The target is a DUF1971 domain-containing protein from Streptococcus, possibly a single domain of it: MTPHHMPHTLRHSHHIKDGTWEKITIWSGKIKIFELRENGDVLRECTYDTSNQPPFIEPQTWYKLSPLTEDLVFSIDLFCKKSDFLHQ

The starting binder is a 125-residue nanobody (VHH): EVQLVESGGGLVQPGGSLRLSCAASGFTSLNAFMAWFRQAPGKEREGVSGIFLNSSKPYYADSVKGRFTISSDNAKNTVYLQMNSLRPEDTAVYYCARYEVRKIGSIYIPTGAYWGKGTLVTVSS

Predicted structure:
């Protein structure tokens, strides 16, 4: 996917299959996450860090990421089933 | 075939210590980030600690800083989590994950994890 209208921000598409959840884990630094409409309009934005982790991202959610600090380290995990949240 | 196997879980009293091991097989690169996650019953899986294998640079969740220490022995393809001063809220299944590291712009992003099956840690009186 090419985020041609988002010049310094990684865009993440809901083209990750329906029924797929994403978990972003912040290991260092700060990041801003924008929830978007499909057309790119910003619905809301929140800042996350090691003490304020982002929630799971629901399927079919448009979002983009904006690093806020140079020491940012984060990982992205994809889950194909809701039960993977409660992997106990 | 790639595989991650956690060990070292068990039952321990509050204030006690445990050392978890994650043995990796089937991987040939040190351009990787290995991490421990944990999941308590009814809660989301959360990151605990991680380490870049090539630099040995560690990272910790705020809730475990000063109590937990992550380390790697690259010759053995094994990552360790030394857990000291354990609390009842540390009770969880602990999972090992191994990520490929990608660079996007100026940042390094661990992605594409392989997961172990987990090891149970119970902290109870």
């Amino acid at each position: 996917m090419t985020p041609h209208h988002m010049p310094h921000t990684l865009r993440h598409s809901h083209h990750i299959k329906d029924g797929t959840w994403e978990k972003i884990t912040i290991w260092s630094g700060k990041i801003k996450i924008f929830e978007l409409r499909e057309n790119g309009d910003v619905l809301r934005e929140c800042t996350y860090d090691t003490s304020n982790q982002p929630p799971f991202i629901e399927p079919q959610t448009w979002y983009k990421l904006s690093p806020l600090t140079e020491d940012l380290v984060f990982s992205i995990d994809l889950f194909c089933k809701k039960s993977d949240f409660l992997h106990q | 075939e790639v595989q991650l196997v956690e060990s070292g879980g068990g039952l321990v009293q509050p204030g006690g210590s445990l050392r978890l091991s994650c043995a990796a097989s089937g991987f040939t690169s040190l351009n990787a980030f290995m991490a421990w996650f944990r999941q308590a019953p009814g809660k989301e899986r959360e990151g605990v600690s991680g380490i870049f294998l090539n630099s040995s640079k560690p990272y910790y969740a705020d809730s475990v800083k000063g109590r937990f220490t992550i380390s790697s022995d690259n010759a053995k393809n094994t990552v360790y989590l030394q857990m000291n001063s354990l609390r009842p809220e540390d009770t969880a299944v602990y999972y090992c994950a191994r990520y490929e590291v990608r660079k996007i712009g100026s940042i390094y992003i661990p992605t594409g994890a392989y997961w172990g099956k987990g090891t149970l840690v119970t902290v109870s009186s």

The site centers on the target's β-strands. The binder's F33 and A35 (CDR1), F37 (framework) and Y59 (CDR2) surround target W27, while its F52 (CDR2) rests on target V73 and its Y99 (CDR3) on target S75 and D77. Numbering is sequential along each chain, with no antibody scheme applied. All structures and binding effects are computed estimates that await experimental testing. Each design mutates the parent sequence, the best binder so far, and is compared with it.

Mutating Y to I at position 59 and Y to Q at position 99 is predicted to be strongly unfavorable for binding. Binder Y59 lies against target W27, S28 and V73, whereas isoleucine only grazes S28. Binder Y99 packs against target S75 and D77 and hydrogen-bonds to D77, whereas glutamine sits by W27 and V73 in an altered binding pose. Losing either ring could be responsible.

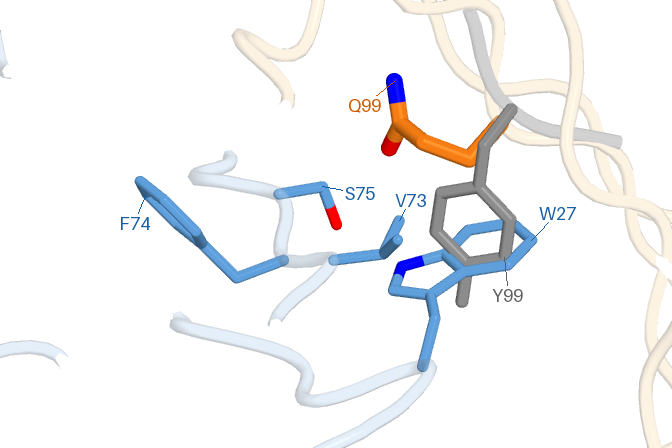
Y to Q at position 99 near target W27, V73 and S75, with the parent overlaid on the new pose (old side chain gray, new orange, target residues blue). Only one of the repeated predictions is pictured each time, with dashes for its possible hydrogen bonds; the text goes by what most predictions agree on, which may be fewer bonds.

Changing G to R at position 50 and Y to R at position 59 is likely to be highly detrimental relative to the parent sequence. The model cannot place this variant reliably. Binder G50 and Y59 both border target W27, so two long, charged side chains may fit poorly around its largely nonpolar ring.

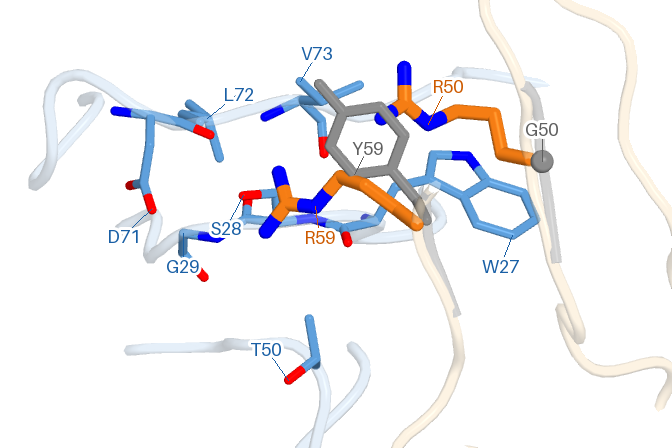
G to R at position 50 and Y to R at position 59, overlaid on the parent pose near target W27, S28 and V73.

With Y to V at position 108 and T to S at position 111, predicted affinity stays about where it was. Neither original CDR3 residue holds a steady contact. Valine brushes target L72, V73 and F74, and serine brushes I76. Elsewhere, binder I104 meets target P7, while binder D62 loses its hydrogen bond to target T50. The smaller side chains seem tolerated, and the parent is retained.

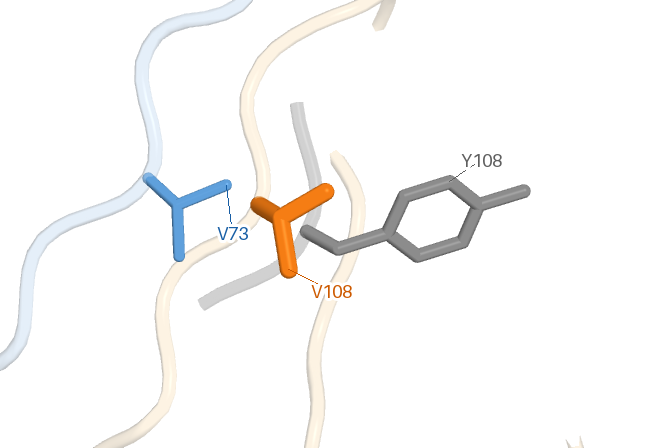
Y to V at position 108, beside target V73.

The binder bearing F to Y at position 33 and Y to L at position 99 is expected to bind far less well than the parent. Its docking is uncertain. Leucine cannot reproduce the hydrogen bond from binder Y99 to target D77, and position 33 gains a hydroxyl near target W27. The two effects cannot be separated.

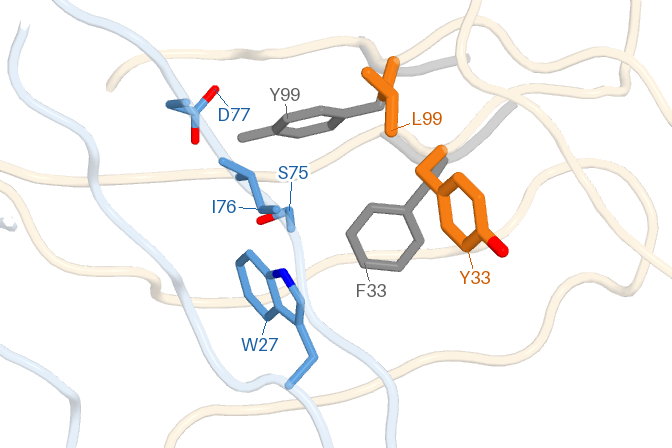
F to Y at position 33 and Y to L at position 99, overlaid on the parent pose near target W27, S75 and D77.

Set against the parent, the variant with F to L at position 33 and I to Q at position 109 has markedly inferior predicted binding. No dependable complex emerges. Leucine removes an aromatic partner of target W27, and glutamine makes a nonpolar CDR3 position polar. Binder I109 has no persistent target contact, so the contacts say little about its part.

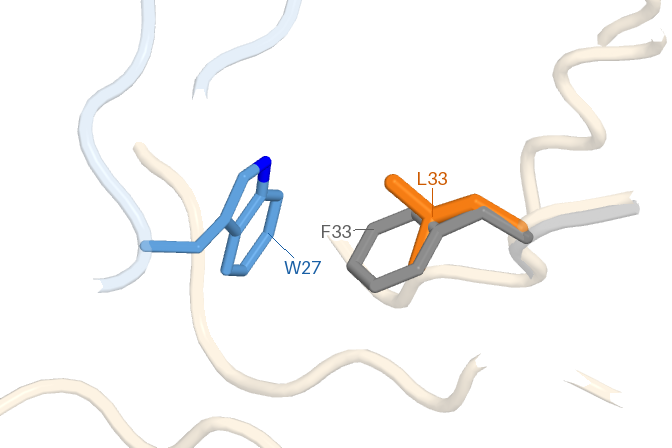
F to L at position 33, overlaid on the parent pose beside target W27.

The combination of A to F at position 35 and P to I at position 110 is computed to be very unfavorable for binding. The binder's orientation is left unresolved. Its A35 already touches target W27 with only a methyl group, so a phenyl ring may not fit. Its P110 makes only glancing contact with target F74, S75 and I76.

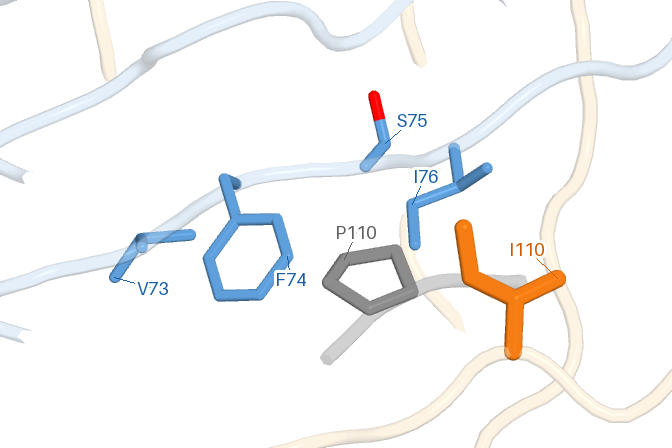
P to I at position 110, overlaid on the parent pose along target V73 to I76.

Replacing Y with G at position 99 and G with N at position 112 is likely to weaken binding severely. No reliable pose is found. Glycine gives up the packing against target S75 and D77 along with the hydrogen bond. Binder G112 has no stable contact, though replacing it could restrict the CDR3 backbone.

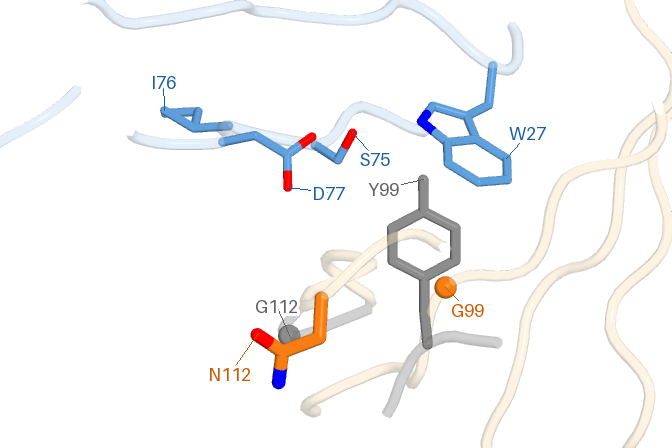
Y to G at position 99 and G to N at position 112, with target W27, S75, I76 and D77.

With F to Y at position 33 and I to W at position 109, predicted affinity falls sharply. The binder has no well-defined placement. The hydroxyl near target W27 could be at fault, as could the bulky indole in CDR3, since neither is tested alone.

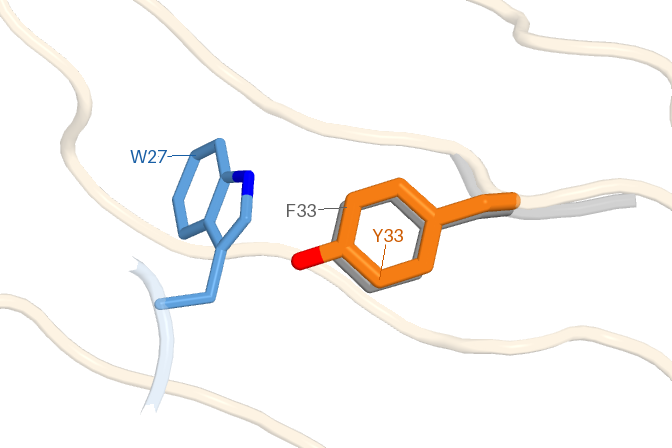
F to Y at position 33, overlaid on the parent pose beside target W27.

The binder carrying A to L at position 35 and Y to F at position 99 is predicted to hold the target much more weakly than the parent. The modelled complex is unreliable. Phenylalanine keeps the ring but lacks the hydroxyl that suits the carboxylate of target D77, while leucine again adds bulk against target W27. Either could account for the loss.

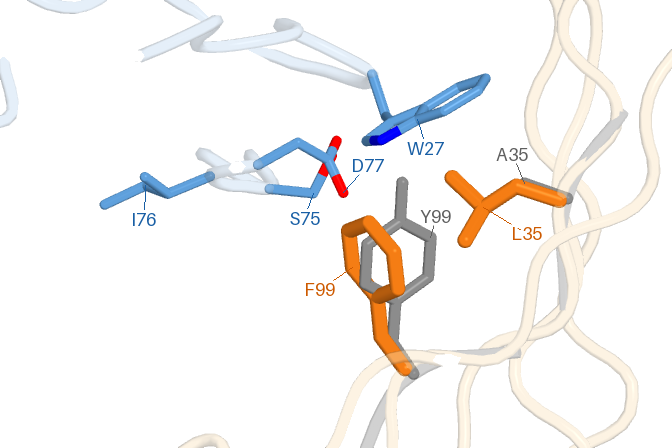
A to L at position 35 and Y to F at position 99, overlaid on the parent pose near target W27, S75 and D77.

Compared with the parent, the variant with I to F at position 109 and A to Y at position 113 shows far poorer computed binding. It settles into no clear pose. Binder I109 has no steady contact and A113 only skims target D77, so lost contacts do not explain the result. Two added rings may crowd the interface or reshape CDR3.

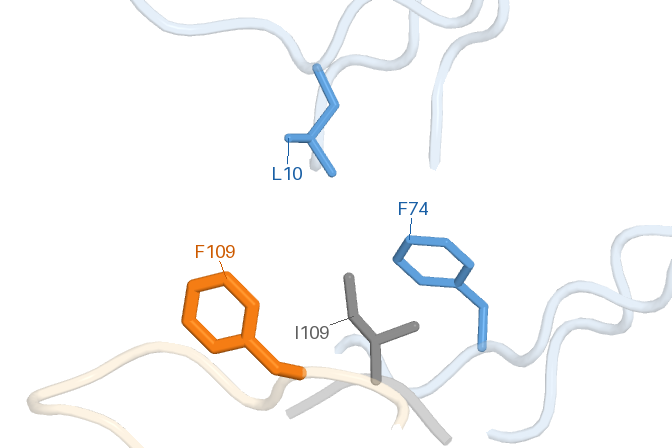
I to F at position 109, overlaid on the parent pose near target L10 and F74.

Mutating G to R at position 50 and F to Y at position 52 is predicted to be highly unfavorable. The binding mode cannot be established. Arginine again occupies a position close to target W27, and tyrosine adds a polar group to the ring that covers nonpolar target V73.

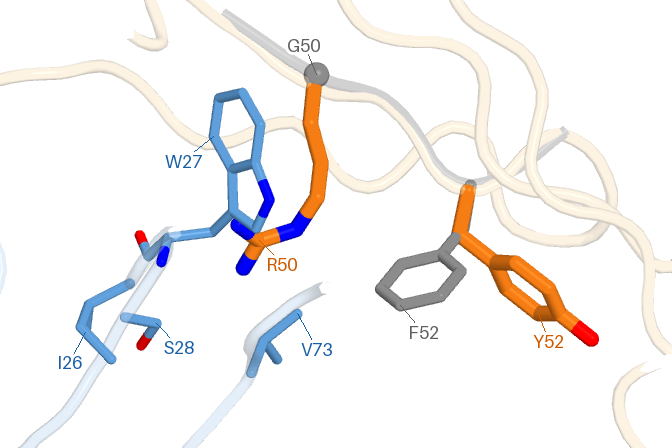
G to R at position 50 and F to Y at position 52, overlaid on the parent pose near target W27 and V73.

Changing G to R at position 50 and Y to F at position 59 is likely to be very detrimental to binding. The pose is again uncertain. Phenylalanine preserves the ring that lies on target W27, S28 and V73, so suspicion falls on the arginine, which accompanies a large predicted loss with three different partners. A role for the missing hydroxyl is not excluded.

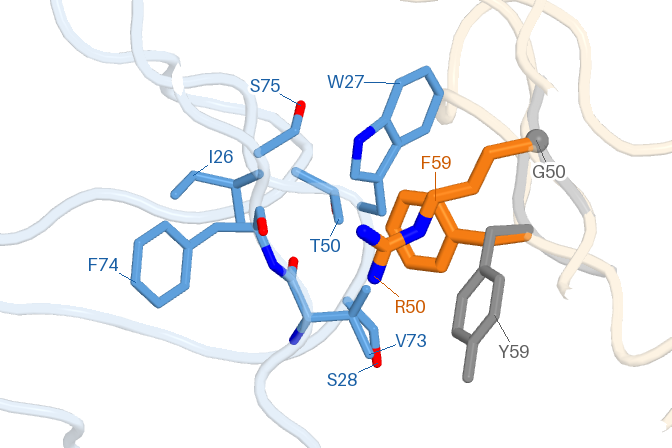
G to R at position 50 and Y to F at position 59, overlaid on the parent pose near target W27, S28 and V73.

With F to S at position 33 and P to I at position 110, computed affinity is essentially unchanged. Serine gives up the contact with target W27, and the binder's A35, F37 and F52 lose packing on target W27, T25 and V73, respectively. Isoleucine, which unlike proline has a backbone NH, forms main-chain hydrogen bonds with target F74 and I76 and packs against S75. Binder S106 and I107 also reach target E70 and P67. These gains plausibly offset the losses, and they suggest that phenylalanine at position 35 caused the earlier drop seen with I110. The parent is kept.

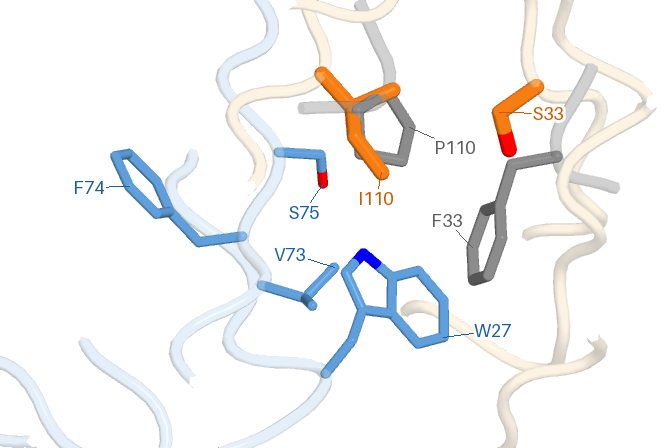
F to S at position 33 and P to I at position 110, with target W27, V73, F74 and S75.

The binder bearing S to D at position 29 and I to V at position 109 is predicted to bind better than the parent. Valine packs against target F74, where isoleucine has no steady contact, and binder I104 gains a contact with target P7. A compact nonpolar side chain may let CDR3 settle closer, consistent with the poor predictions for designs carrying Q, W or F here. Position 29 in CDR1 stays off the target, although an indirect contribution is possible. This design becomes the parent sequence.

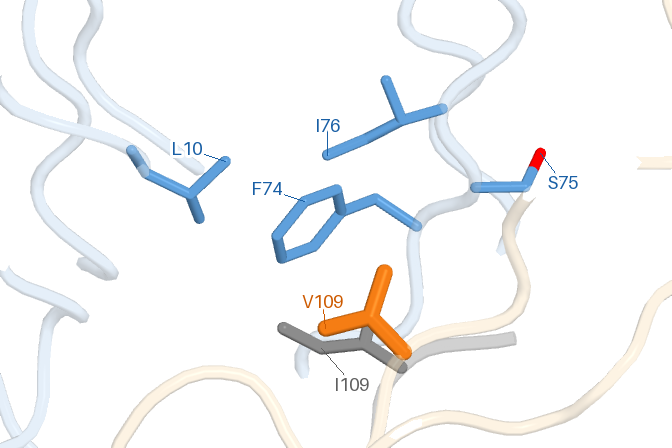
I to V at position 109, near target L10, F74, S75 and I76.

Set against this new parent, the variant with Y to L at position 59 and Y to W at position 108 has greatly inferior predicted binding. It cannot be docked with confidence. Leucine removes the flat ring covering target W27, S28 and V73, which seems the likelier cause. Binder Y108 only brushes target M1, though the larger tryptophan could also interfere.

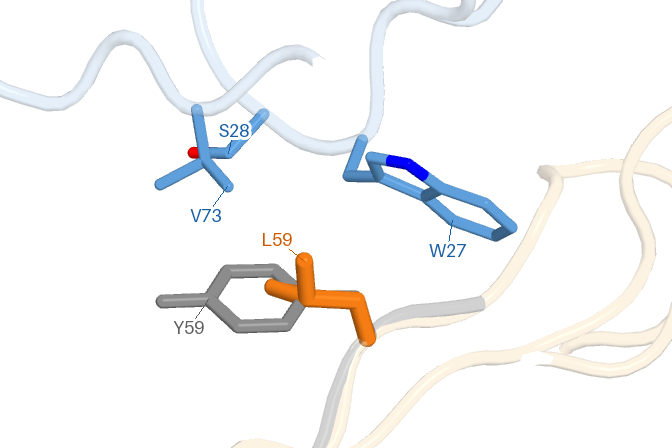
Y to L at position 59, overlaid on the parent pose near target W27, S28 and V73.

The combination of I to Y at position 107 and P to L at position 110 is predicted to be strongly favorable for binding. Binder I107 lies on the target's N-terminal M1, H5 and P7, whereas tyrosine nestles among the nonpolar L10, P67, L72 and F74. In this parent, P110 touches target S75 and makes a backbone hydrogen bond with I76. Leucine keeps both, adds a backbone bond with F74 and extends the packing to V73 and F74. Binder Y108 now bonds to the main chain of target L72 and rests on V73, and binder S106 meets target E70, while binder D62 loses its bond to target T50. CDR3 appears to pair with the target like an additional β-strand, though the credit cannot be divided between the mutations. Both are kept.

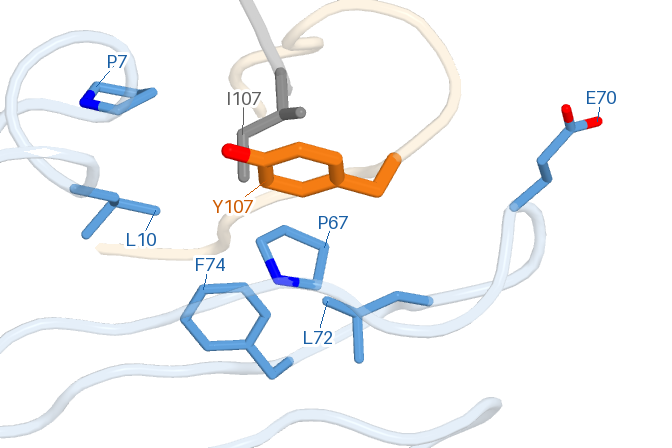
I to Y at position 107 among target P7, L10, P67, L72 and F74, with the parent overlaid on the new pose.

This design is the best overall, with a confidently modelled interface and far better predicted binding than the starting nanobody. It carries S to D at position 29, I to Y at position 107, I to V at position 109 and P to L at position 110: EVQLVESGGGLVQPGGSLRLSCAASGFTDLNAFMAWFRQAPGKEREGVSGIFLNSSKPYYADSVKGRFTISSDNAKNTVYLQMNSLRPEDTAVYYCARYEVRKIGSYYVLTGAYWGKGTLVTVSS

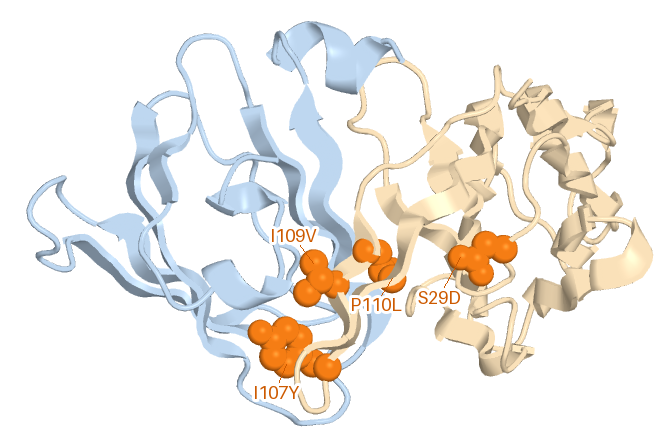
The final complex, with the target pale blue, the binder pale orange and side chains that differ from the start as orange spheres.

The predictions favor a binder that encloses target W27 and runs CDR3 along target L72 to I76. Around W27 and V73, they favor aromatic residues at binder positions 37, 52 and 59 and small ones at 35 and 50. Binder F33 contributes packing but appears replaceable when CDR3 gains contacts. Tyrosine is preferred at position 99, where it both packs against and hydrogen-bonds to target D77. In CDR3, the favored arrangement has an aromatic residue at 107 for the target's nonpolar patch, a compact valine at 109 against target F74, and an aliphatic residue with a free backbone NH at 110. Position 108 supplies further backbone pairing.

The predictions argue against arginine at position 50, added bulk at 35, large or polar residues at 109, and replacing Y59 or Y99. Because every design carries two mutations, each of these preferences is an inference from paired changes.